An aspartate sits in a loop of a DUF4406 domain-containing protein from Bacteroidota, sharing its face of the target with a cluster of basic residues and some exposed prolines and isoleucines. The binder against this site is an antibody Fv. All structures and binding effects here are computed predictions, not measurements.

Target: MKKCYIAGYIGDLPAEIYTANFEAAKQEVIALGFEPVSPLDLPHCHNRTWCDYMREDLIALLSCHSVYALRNWRKSPGATIEINLALSVGIHIIHQL

Starting binder: VH: QVQLQESGPGLVKPSQTLSLTCTVSGYSITDEGLWNWIRQHPGKGLEWIGYIQSIGVTEYNPSLKSRVTISRDTSKNQFSLKLSSVTAADTAVYYCARLGGKHQYWGQGTLVTVSS VL: DVVMTQSPLSLPVTLGQPASISCRSSQSLSFGNVNNYLEWFQQRPGQSPRLLIYGVSYRASGVPDRFSGSGSGTDFTLKISRVEAEDVGVYYCYQLYDDVDTFGQGTKLEIK

Here is the predicted structure of the unmutated complex.
């Protein structure tokens, strides 16, 4: 099954909200017939910088066939970087409706 | 303590460019946040103009998009609004704000009058 | 664009009585089954707006518990359980569901 990375806005939302948002996105990706890869599920080490987390997320993205761009992803600097990388390296972008 | 302060001319002539700057203290504009401009016409409601996010990507109100530029100067921790070709209809109080989610901050607002 | 429509636009309330303000969006603000892209702001006379509610129902810091938010899909409500004199002002709903943000028209709350 081809992997699909989830790129979306977290912002300053409570953890229970953004966790629920990404879990809902996983179900949408599954319904499209792909294996979801969520950045929230990646093993991020404590005491790491945003740049370190971003590098780990980009490695996961590069292992995927596609990226699922959530609504309002342009509000997220991390998702912006991910979508721009996907465009540059030919990873297919699927836009949430 | 995070503070936002608008600055710029209070009077602008028609057809000129309205230019405002928001100075941010107590928080870096390159950290997580949506850095917004909002305006409020006399006796009217709030109108979202646009934002610039922490790595410089912008989004604008489609009704204003052809006339609006939001930019930043990270060395001064400032973000700015330019609105071109102004008319009297652009007379408003202009706010800068960090919006979205739990921690939000607003400037005091600055009145800009567009008049001959 | 997501259009936000508030009702009523003017709300006279007797001190100590409840108040309810409705906001309707032109599109569902659901993200999957989760509603979290709706906020409420209060603007007291002569002041900047301030955040009251984020994520549909979460009170911002320092907001009294007499304020509550609820709703889902296209219909959202701000309630004040007992209106106090300091609650006079204009209330706005705001969506950040789309990359383009929009405010409602505002509801002016007055003590009668």
């Amino acid at each position: 099954m081809k992997k699909c990375y989830i790129a979306g806005y977290i912002g300053d939302l409570p953890a229970e909200i953004y966790t629920a948002n990404f879990e809902a996105a996983k179900q949408e990706v599954i319904a499209l017939g792909f294996e979801p890869v969520s950045p929230l599920d990646l093993p991020h080490c404590h005491n790491r910088t945003w740049c370190d987390y971003m590098r780990e997320d980009l490695i996961a993205l590069l292992s995927c066939h596609s990226v699922y761009a959530l609504r309002n992803w342009r509000k997220s600097p991390g998702a912006t970087i991910e979508i721009n990388l996907a465009l540059s390296v030919g990873i297919h972008i699927i836009h949430q409706l | 303590q995070v503070q936002l302060q608008e600055s710029g001319p209070g009077l602008v002539k028609p057809s000129q460019t309205l230019s405002l700057t928001c100075t941010v203290s107590g928080y870096s504009i390159t950290d997580e946040g949506l850095w917004n401009w909002i305006r409020q016409h006399p006796g009217k409601g709030l109108e979202w103009i646009g934002y610039i996010q922490s790595i410089g990507v912008t989004e604008y109100n489609p009704s204003l998009k052809s006339r609006v530029t939001i930019s930043r100067d990270t060395s001064k921790n400032q973000f700015s609004l330019k609105l071109s070709s102004v008319t009297a209809a652009d007379t408003a109080v202009y706010y800068c704000a960090r919006l979205g989610g739990k921690h939000q901050y607003w400037g005091q607002g600055t009145l800009v009058t567009v008049s001959s | 664009d997501v259009v936000m429509t508030q009702s009523p636009l003017s709300l006279p309330v007797t001190l100590g009585q409840p108040a309810s303000i409705s906001c309707r969006s032109s599109q569902s603000l659901s993200f999957g089954n989760v509603n979290n892209y709706l906020e409420w702001f209060q603007q007291r006379p002569g002041q900047s707006p301030r955040l009251l509610i984020y994520g549909v129902s979460y009170r911002a810091s320092g907001v009294p518990d007499r304020f509550s938010g609820s709703g889902s899909g296209t219909d959202f409500t701000l309630k004040i359980s007992r209106v106090e004199a300091e609650d006079v002002g204009v209330y706005y709903c705001y969506q950040l569901y789309d990359d383009v943000d929009t405010f409602g028209q505002g509801t002016k709350l007055e003590i009668k």

Binder residues carry H: for the heavy chain or L: for the light chain, and target residues have no prefix. Numbering is sequential along each chain. Each variant is built on the running best and compared with it, beginning with the starting binder.

Q: Would you expect H:p.Gly100Phe to loosen the binder's hold on the target?

A: Yes, the predicted hold is far looser. This CDR-H3 glycine only grazes Tyr9 and Asp12, whereas phenylalanine packs against Tyr9 and Lys75. However, L:Asp98 loses its backbone hydrogen bond to Lys75, and L:Phe31 leaves Asn21. The ring may crowd its neighbours out of position.

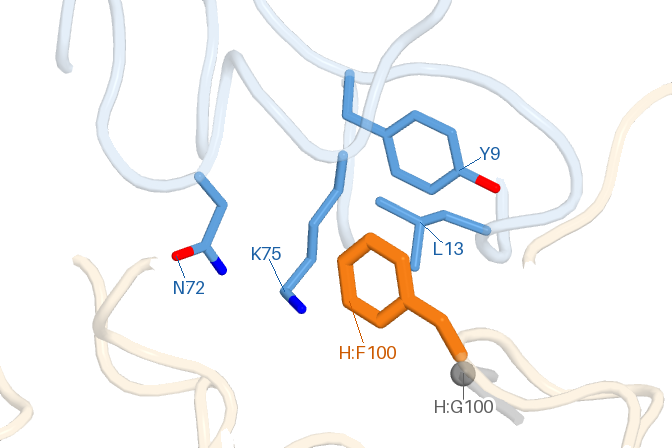
H:p.Gly100Phe beside Tyr9 and Lys75, with the old side chain gray, the new one orange and target residues blue. Here and below, any dashes link polar atoms that lie close in one sampled model; the text follows the consensus of the predictions, so the two can differ.

Q: Does H:p.Gly101Lys make a better or a worse binder?

A: A worse one, by prediction. Lysine turns a faint touch on Asp12 into a salt bridge, but the loop's contacts reshuffle. H:Gly100 and H:Lys102 gain backbone hydrogen bonds, H:His103 loses its backbone bond to Asp12, and L:Tyr54 leaves Pro14. Glycine's flexibility may matter more than a matching charge.

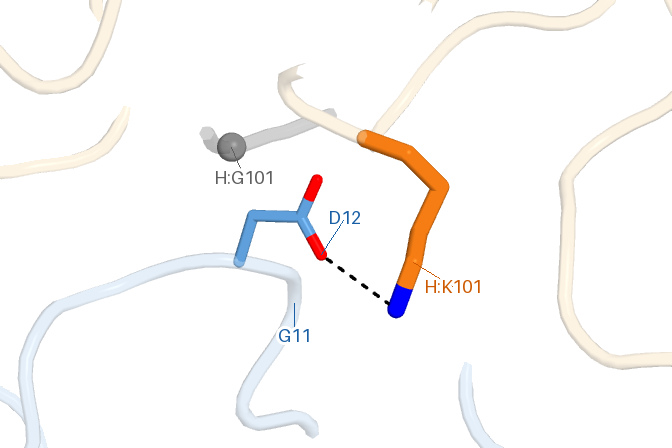
H:p.Gly101Lys with Gly11 and Asp12.

Q: Do H:p.Gly100Arg and H:p.Gly101Pro together help or hurt?

A: They hurt predicted binding badly. Both glycines lie lightly against the Asp12 loop, but the variant cannot be placed reliably, so there are no new contacts to read. Arginine's bulk and proline's rigidity could each distort CDR-H3.

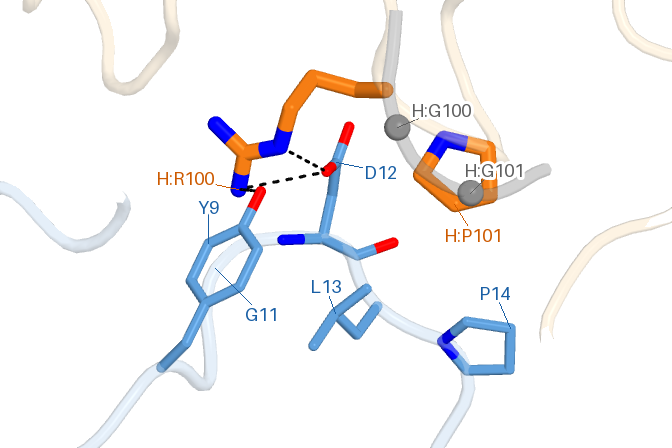
H:p.Gly100Arg and H:p.Gly101Pro near Tyr9, Gly11 and Asp12.

Q: With H:p.Lys102Asn, does the binder become less sticky?

A: Yes, it is modelled as less sticky. The backbone of this CDR-H3 lysine hydrogen-bonds to the backbone of Asp12, while asparagine hardly reaches that residue. A side chain can apparently influence a main-chain bond, and losing a positive charge near an aspartate may add to the cost.

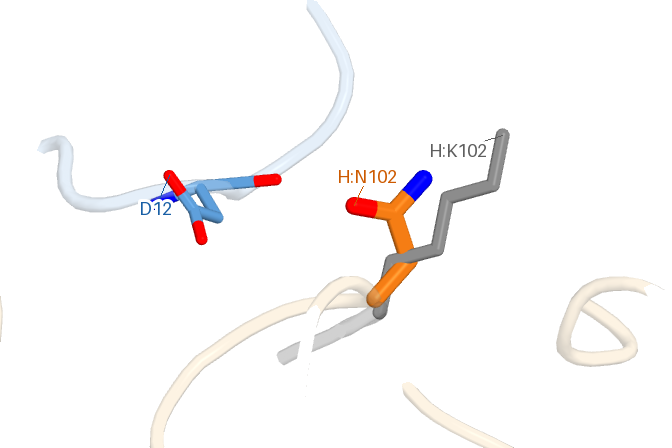
H:p.Lys102Asn beside Asp12.

Q: Does H:p.Gly101Tyr with L:p.Gly55Arg improve binding?

A: No, predicted binding gets worse. Tyrosine packs on Gly11 and Asp12, and the CDR-L2 arginine reaches Leu13, where glycine just brushes Ile17. H:His103 again loses its backbone bond to Asp12, and H:Gln53 loses its bond to the Arg74 backbone. This echoes the lysine at H:101, though either swap could be responsible.

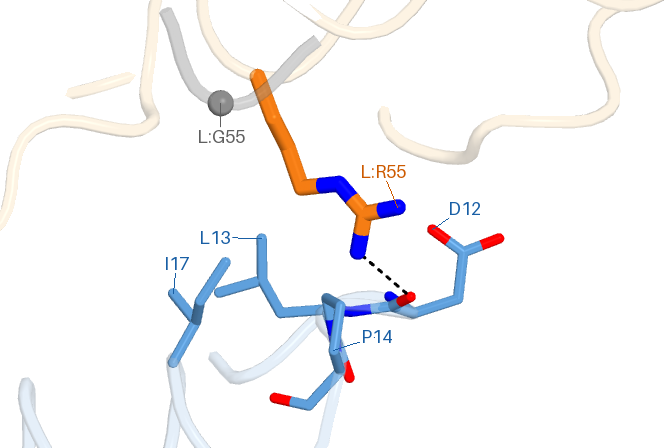
L:p.Gly55Arg near Leu13, Pro14 and Ile17.

Q: After L:p.Tyr97Asp, does the binder attach better than before?

A: Yes, it is predicted to attach better, and this variant becomes the running best. The CDR-L3 tyrosine packs on Arg71, hydrogen-bonds to it and bonds to Asn72 through its backbone. Aspartate trades all that for a salt bridge with Arg71, while L:Tyr37 gains packing and a hydrogen bond at Tyr9. A small acid seems to suit this basic patch better than a ring.

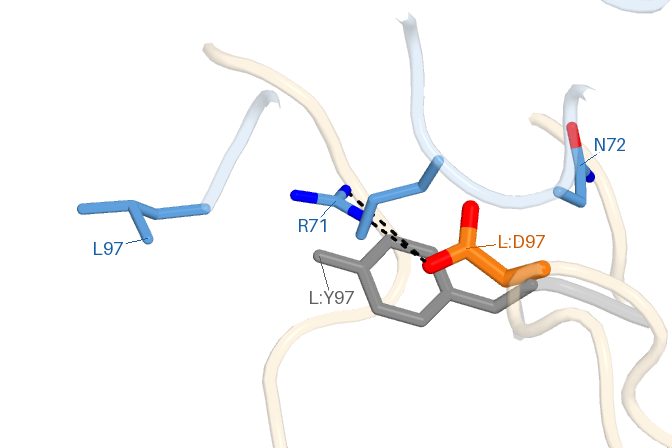
L:p.Tyr97Asp with Arg71 and Asn72.

Q: Would you expect L:p.Tyr37Leu to loosen the hold?

A: Yes, the computed hold loosens. This CDR-L1 tyrosine packs on Tyr9 and Leu13 and hydrogen-bonds to the Tyr9 backbone. Leucine keeps only Leu13, and neighbouring L:Asn36 loses its hydrogen bond to Asn21. The position probably needs tyrosine's reach or its hydroxyl.

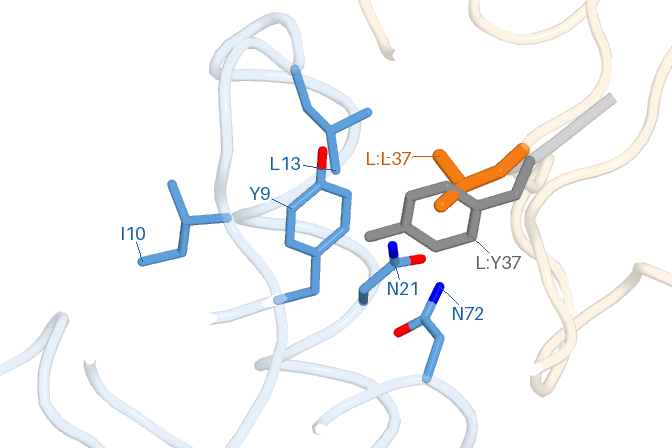
L:p.Tyr37Leu among Tyr9, Leu13 and Asn21.

Q: Do H:p.Val57Leu and L:p.Asn35Leu make a better or a worse binder?

A: The prediction is a worse binder. In CDR-H2, leucine packs on Arg74 and Thr80, which valine only skims. In CDR-L1, leucine stays as marginal to Ile17 as asparagine is. L:Leu96 loses its backbone bond to Asn72, which may offset the added packing, but neither swap can be singled out.

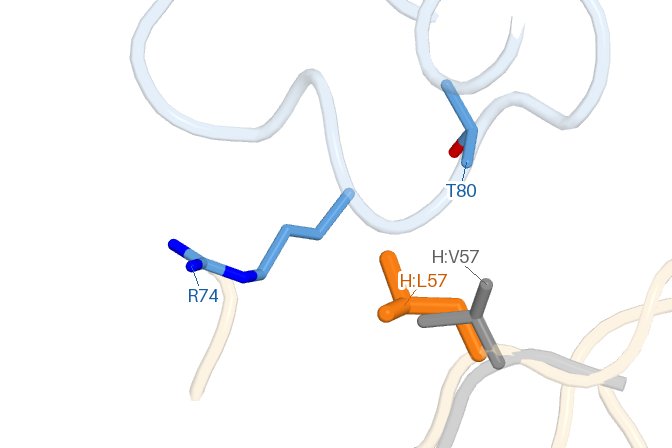
H:p.Val57Leu with Arg74 and Thr80.

Q: Does H:p.Thr58Gln with L:p.Tyr58His help or hurt?

A: Neither, as predicted binding stays about level. The CDR-H2 glutamine keeps threonine's backbone bond to Arg74. The CDR-L2 histidine still packs on Ile17, but gives up tyrosine's contact with Pro14 and hydrogen bond to Glu16. Those two contacts look dispensable, at least in this pairing.

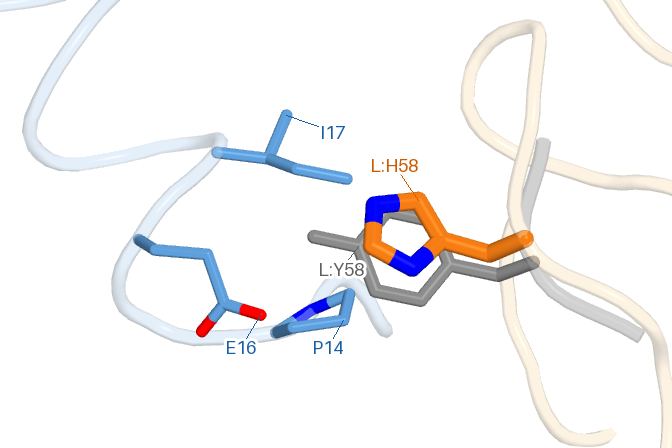
L:p.Tyr58His beside Pro14, Glu16 and Ile17.

Q: With L:p.Leu96Ile and L:p.Asp98Leu, does the binder become less sticky?

A: Yes, its modelled stickiness drops. In CDR-L3, isoleucine loses the original leucine's backbone bond to Asn72 and its packing on Lys75. Position L:98 keeps its backbone bond to Lys75 but sheds a negative charge beside the basic patch. H:Thr58, L:Asn36 and L:Tyr37 also lose hydrogen bonds, suggesting that the pair unsettles the wider interface.

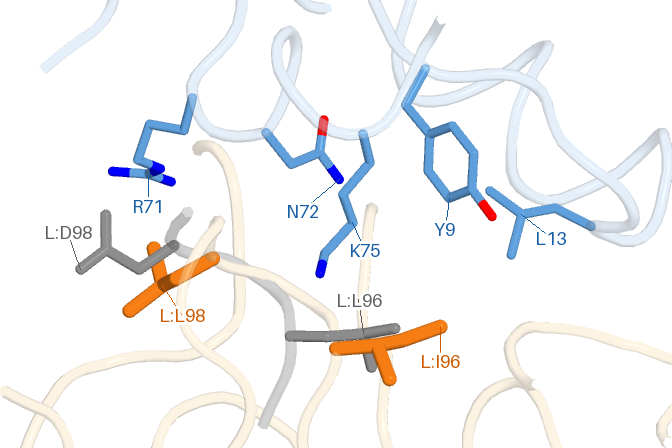
L:p.Leu96Ile and L:p.Asp98Leu near Arg71, Asn72 and Lys75.

Q: Do H:p.Ser54Thr and L:p.Phe31Tyr improve binding?

A: No, the computed effect is roughly neutral. Threonine in CDR-H2 firms up serine's slight contact with Pro77. The CDR-L1 ring keeps Gln96 and exchanges Glu28 for Asn21 and Arg71. Both swaps are conservative, and their extra packing brings no clear gain.

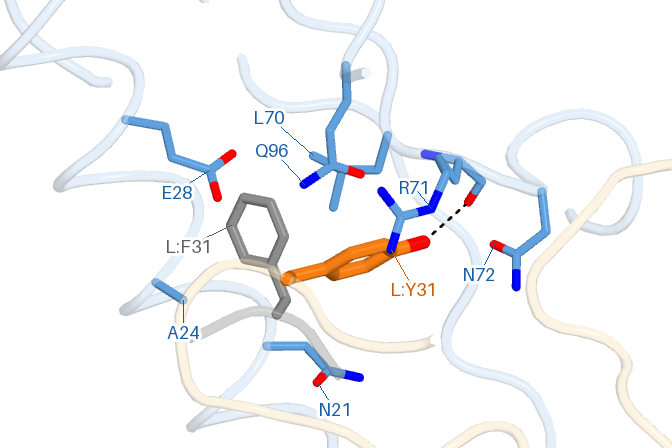
L:p.Phe31Tyr with Asn21, Glu28, Arg71 and Gln96.

Q: After H:p.Gly101Asp and L:p.Ser30Pro, does the binder attach better?

A: No, it is predicted to attach less well. Aspartate puts a negative charge against Asp12, and both H:Lys102 and H:His103 lose their hydrogen bonds to that residue. The CDR-L1 proline drops serine's faint contact with Arg71. Repulsion is plausible, but lysine at H:101 also fares worse, so losing glycine may itself be costly.

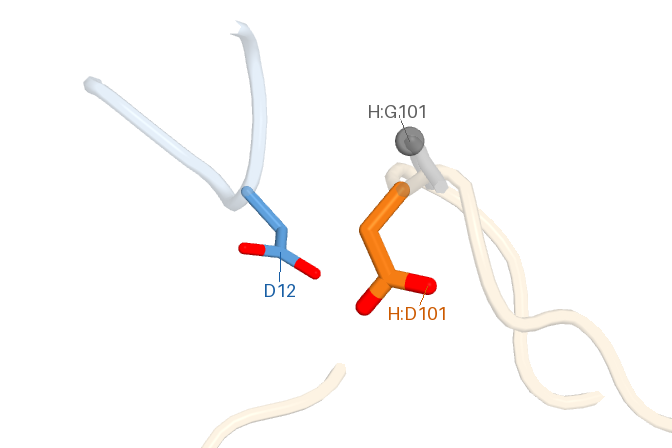
H:p.Gly101Asp beside Asp12.

Q: Would you expect H:p.Val57Gly to loosen the hold?

A: No, the modelled hold is about the same. Valine only skims Arg74 and Thr80, and glycine makes no lasting contact. H:Thr58 loses its backbone bond to Arg74 while L:Asp99 gains a salt bridge to that arginine, so the changes may cancel.

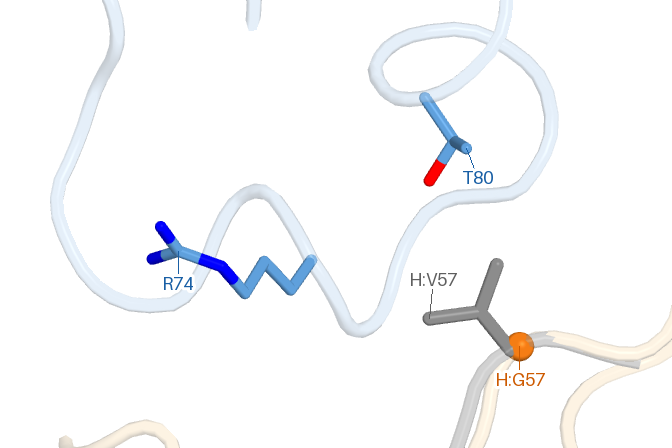
H:p.Val57Gly near Arg74 and Thr80.

Q: Do L:p.Ser30Asp and L:p.Tyr58Gly make a better or a worse binder?

A: A worse binder is predicted. Aspartate finds no stable partner, although serine lies close to Arg71. Glycine gives up all of tyrosine's contacts with Pro14, Glu16 and Ile17. Since the tolerated histidine keeps Ile17, uncovering that hydrophobic residue is a likely cost, though the swaps are not tested separately.

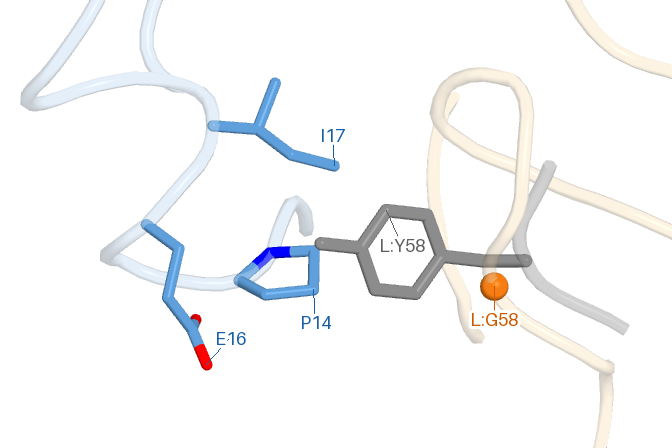
L:p.Tyr58Gly with Pro14, Glu16 and Ile17.

Q: Does H:p.Tyr51Trp with L:p.Phe31Lys help or hurt?

A: It helps predicted binding, and both swaps join the running best. In CDR-H2, tyrosine packs on Lys75 alone, while tryptophan covers Arg74 too, and broad aromatic rings often pair well with basic side chains. Lysine gives up phenylalanine's packing on Glu28 and Gln96 and hydrogen-bonds to the Arg71 backbone, despite the nearby like charge. L:Asp99 also gains a salt bridge with Arg74. How the credit divides is unknown.

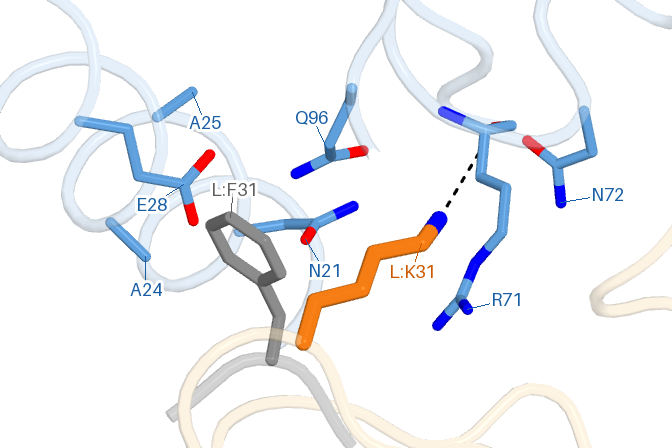
L:p.Phe31Lys with Glu28, Arg71 and Gln96.

Q: With L:p.Tyr54Ile and L:p.Leu96Val, does the binder become less sticky?

A: No, it is predicted to be stickier, and both swaps are kept. The framework tyrosine packs on Pro14, while isoleucine reaches Ile17 as well, a natural hydrophobic match. Valine retains leucine's backbone bond to Asn72 but not the one to Lys75. Elsewhere, H:Gln53 gains packing on Lys75 and L:Tyr37 loses its bond to Tyr9. Better coverage of Ile17 may contribute, but neither swap is isolated.

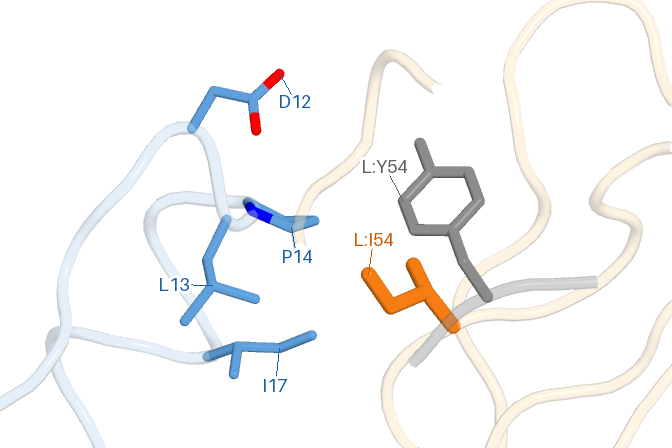
L:p.Tyr54Ile with Pro14 and Ile17.

That variant is the overall best, with a confidently modelled interface and far better predicted binding than the start. It carries H:p.Tyr51Trp, L:p.Phe31Lys, L:p.Tyr54Ile, L:p.Leu96Val and L:p.Tyr97Asp.

Final binder: VH: QVQLQESGPGLVKPSQTLSLTCTVSGYSITDEGLWNWIRQHPGKGLEWIGWIQSIGVTEYNPSLKSRVTISRDTSKNQFSLKLSSVTAADTAVYYCARLGGKHQYWGQGTLVTVSS VL: DVVMTQSPLSLPVTLGQPASISCRSSQSLSKGNVNNYLEWFQQRPGQSPRLLIIGVSYRASGVPDRFSGSGSGTDFTLKISRVEAEDVGVYYCYQVDDDVDTFGQGTKLEIK

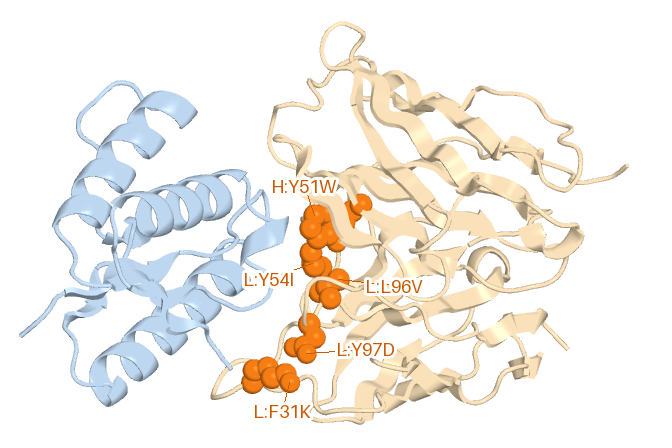
The final complex, with the target pale blue, the binder pale orange and side chains that differ from the start as orange spheres.

So what does this target want? At Asp12, the predictions favor a salt bridge from H:Arg98 and hydrogen bonds from H:Lys102 and H:His103, with glycines left at H:100 and H:101. Every variant that replaces either glycine fares worse, even when it adds contacts.

Around Arg71, Arg74 and Lys75, they favor acids and aromatic cover. H:Glu59 and L:Asp99 pair with Arg74, L:Asp101 pairs with Lys75, and H:Trp51 lies against both. Aspartate also beats tyrosine at L:97, although its salt bridge with Arg71 is not seen in the final model.

The hydrophobic spots are best covered, with L:Ile54 on Pro14 and Ile17, and H:Ile55 on Pro77, Thr80 and Ile81. Polar support comes from H:Gln53 at Arg74 and Thr80, L:Asn36 at Asn21, and the CDR-L3 backbone at Asn72 and Lys75. The predictions argue against leucine at L:37, asparagine at H:102 and, less certainly, stripping the ring from L:58. Above all, they disfavor new contacts that come at the expense of the hydrogen bonds around Asp12.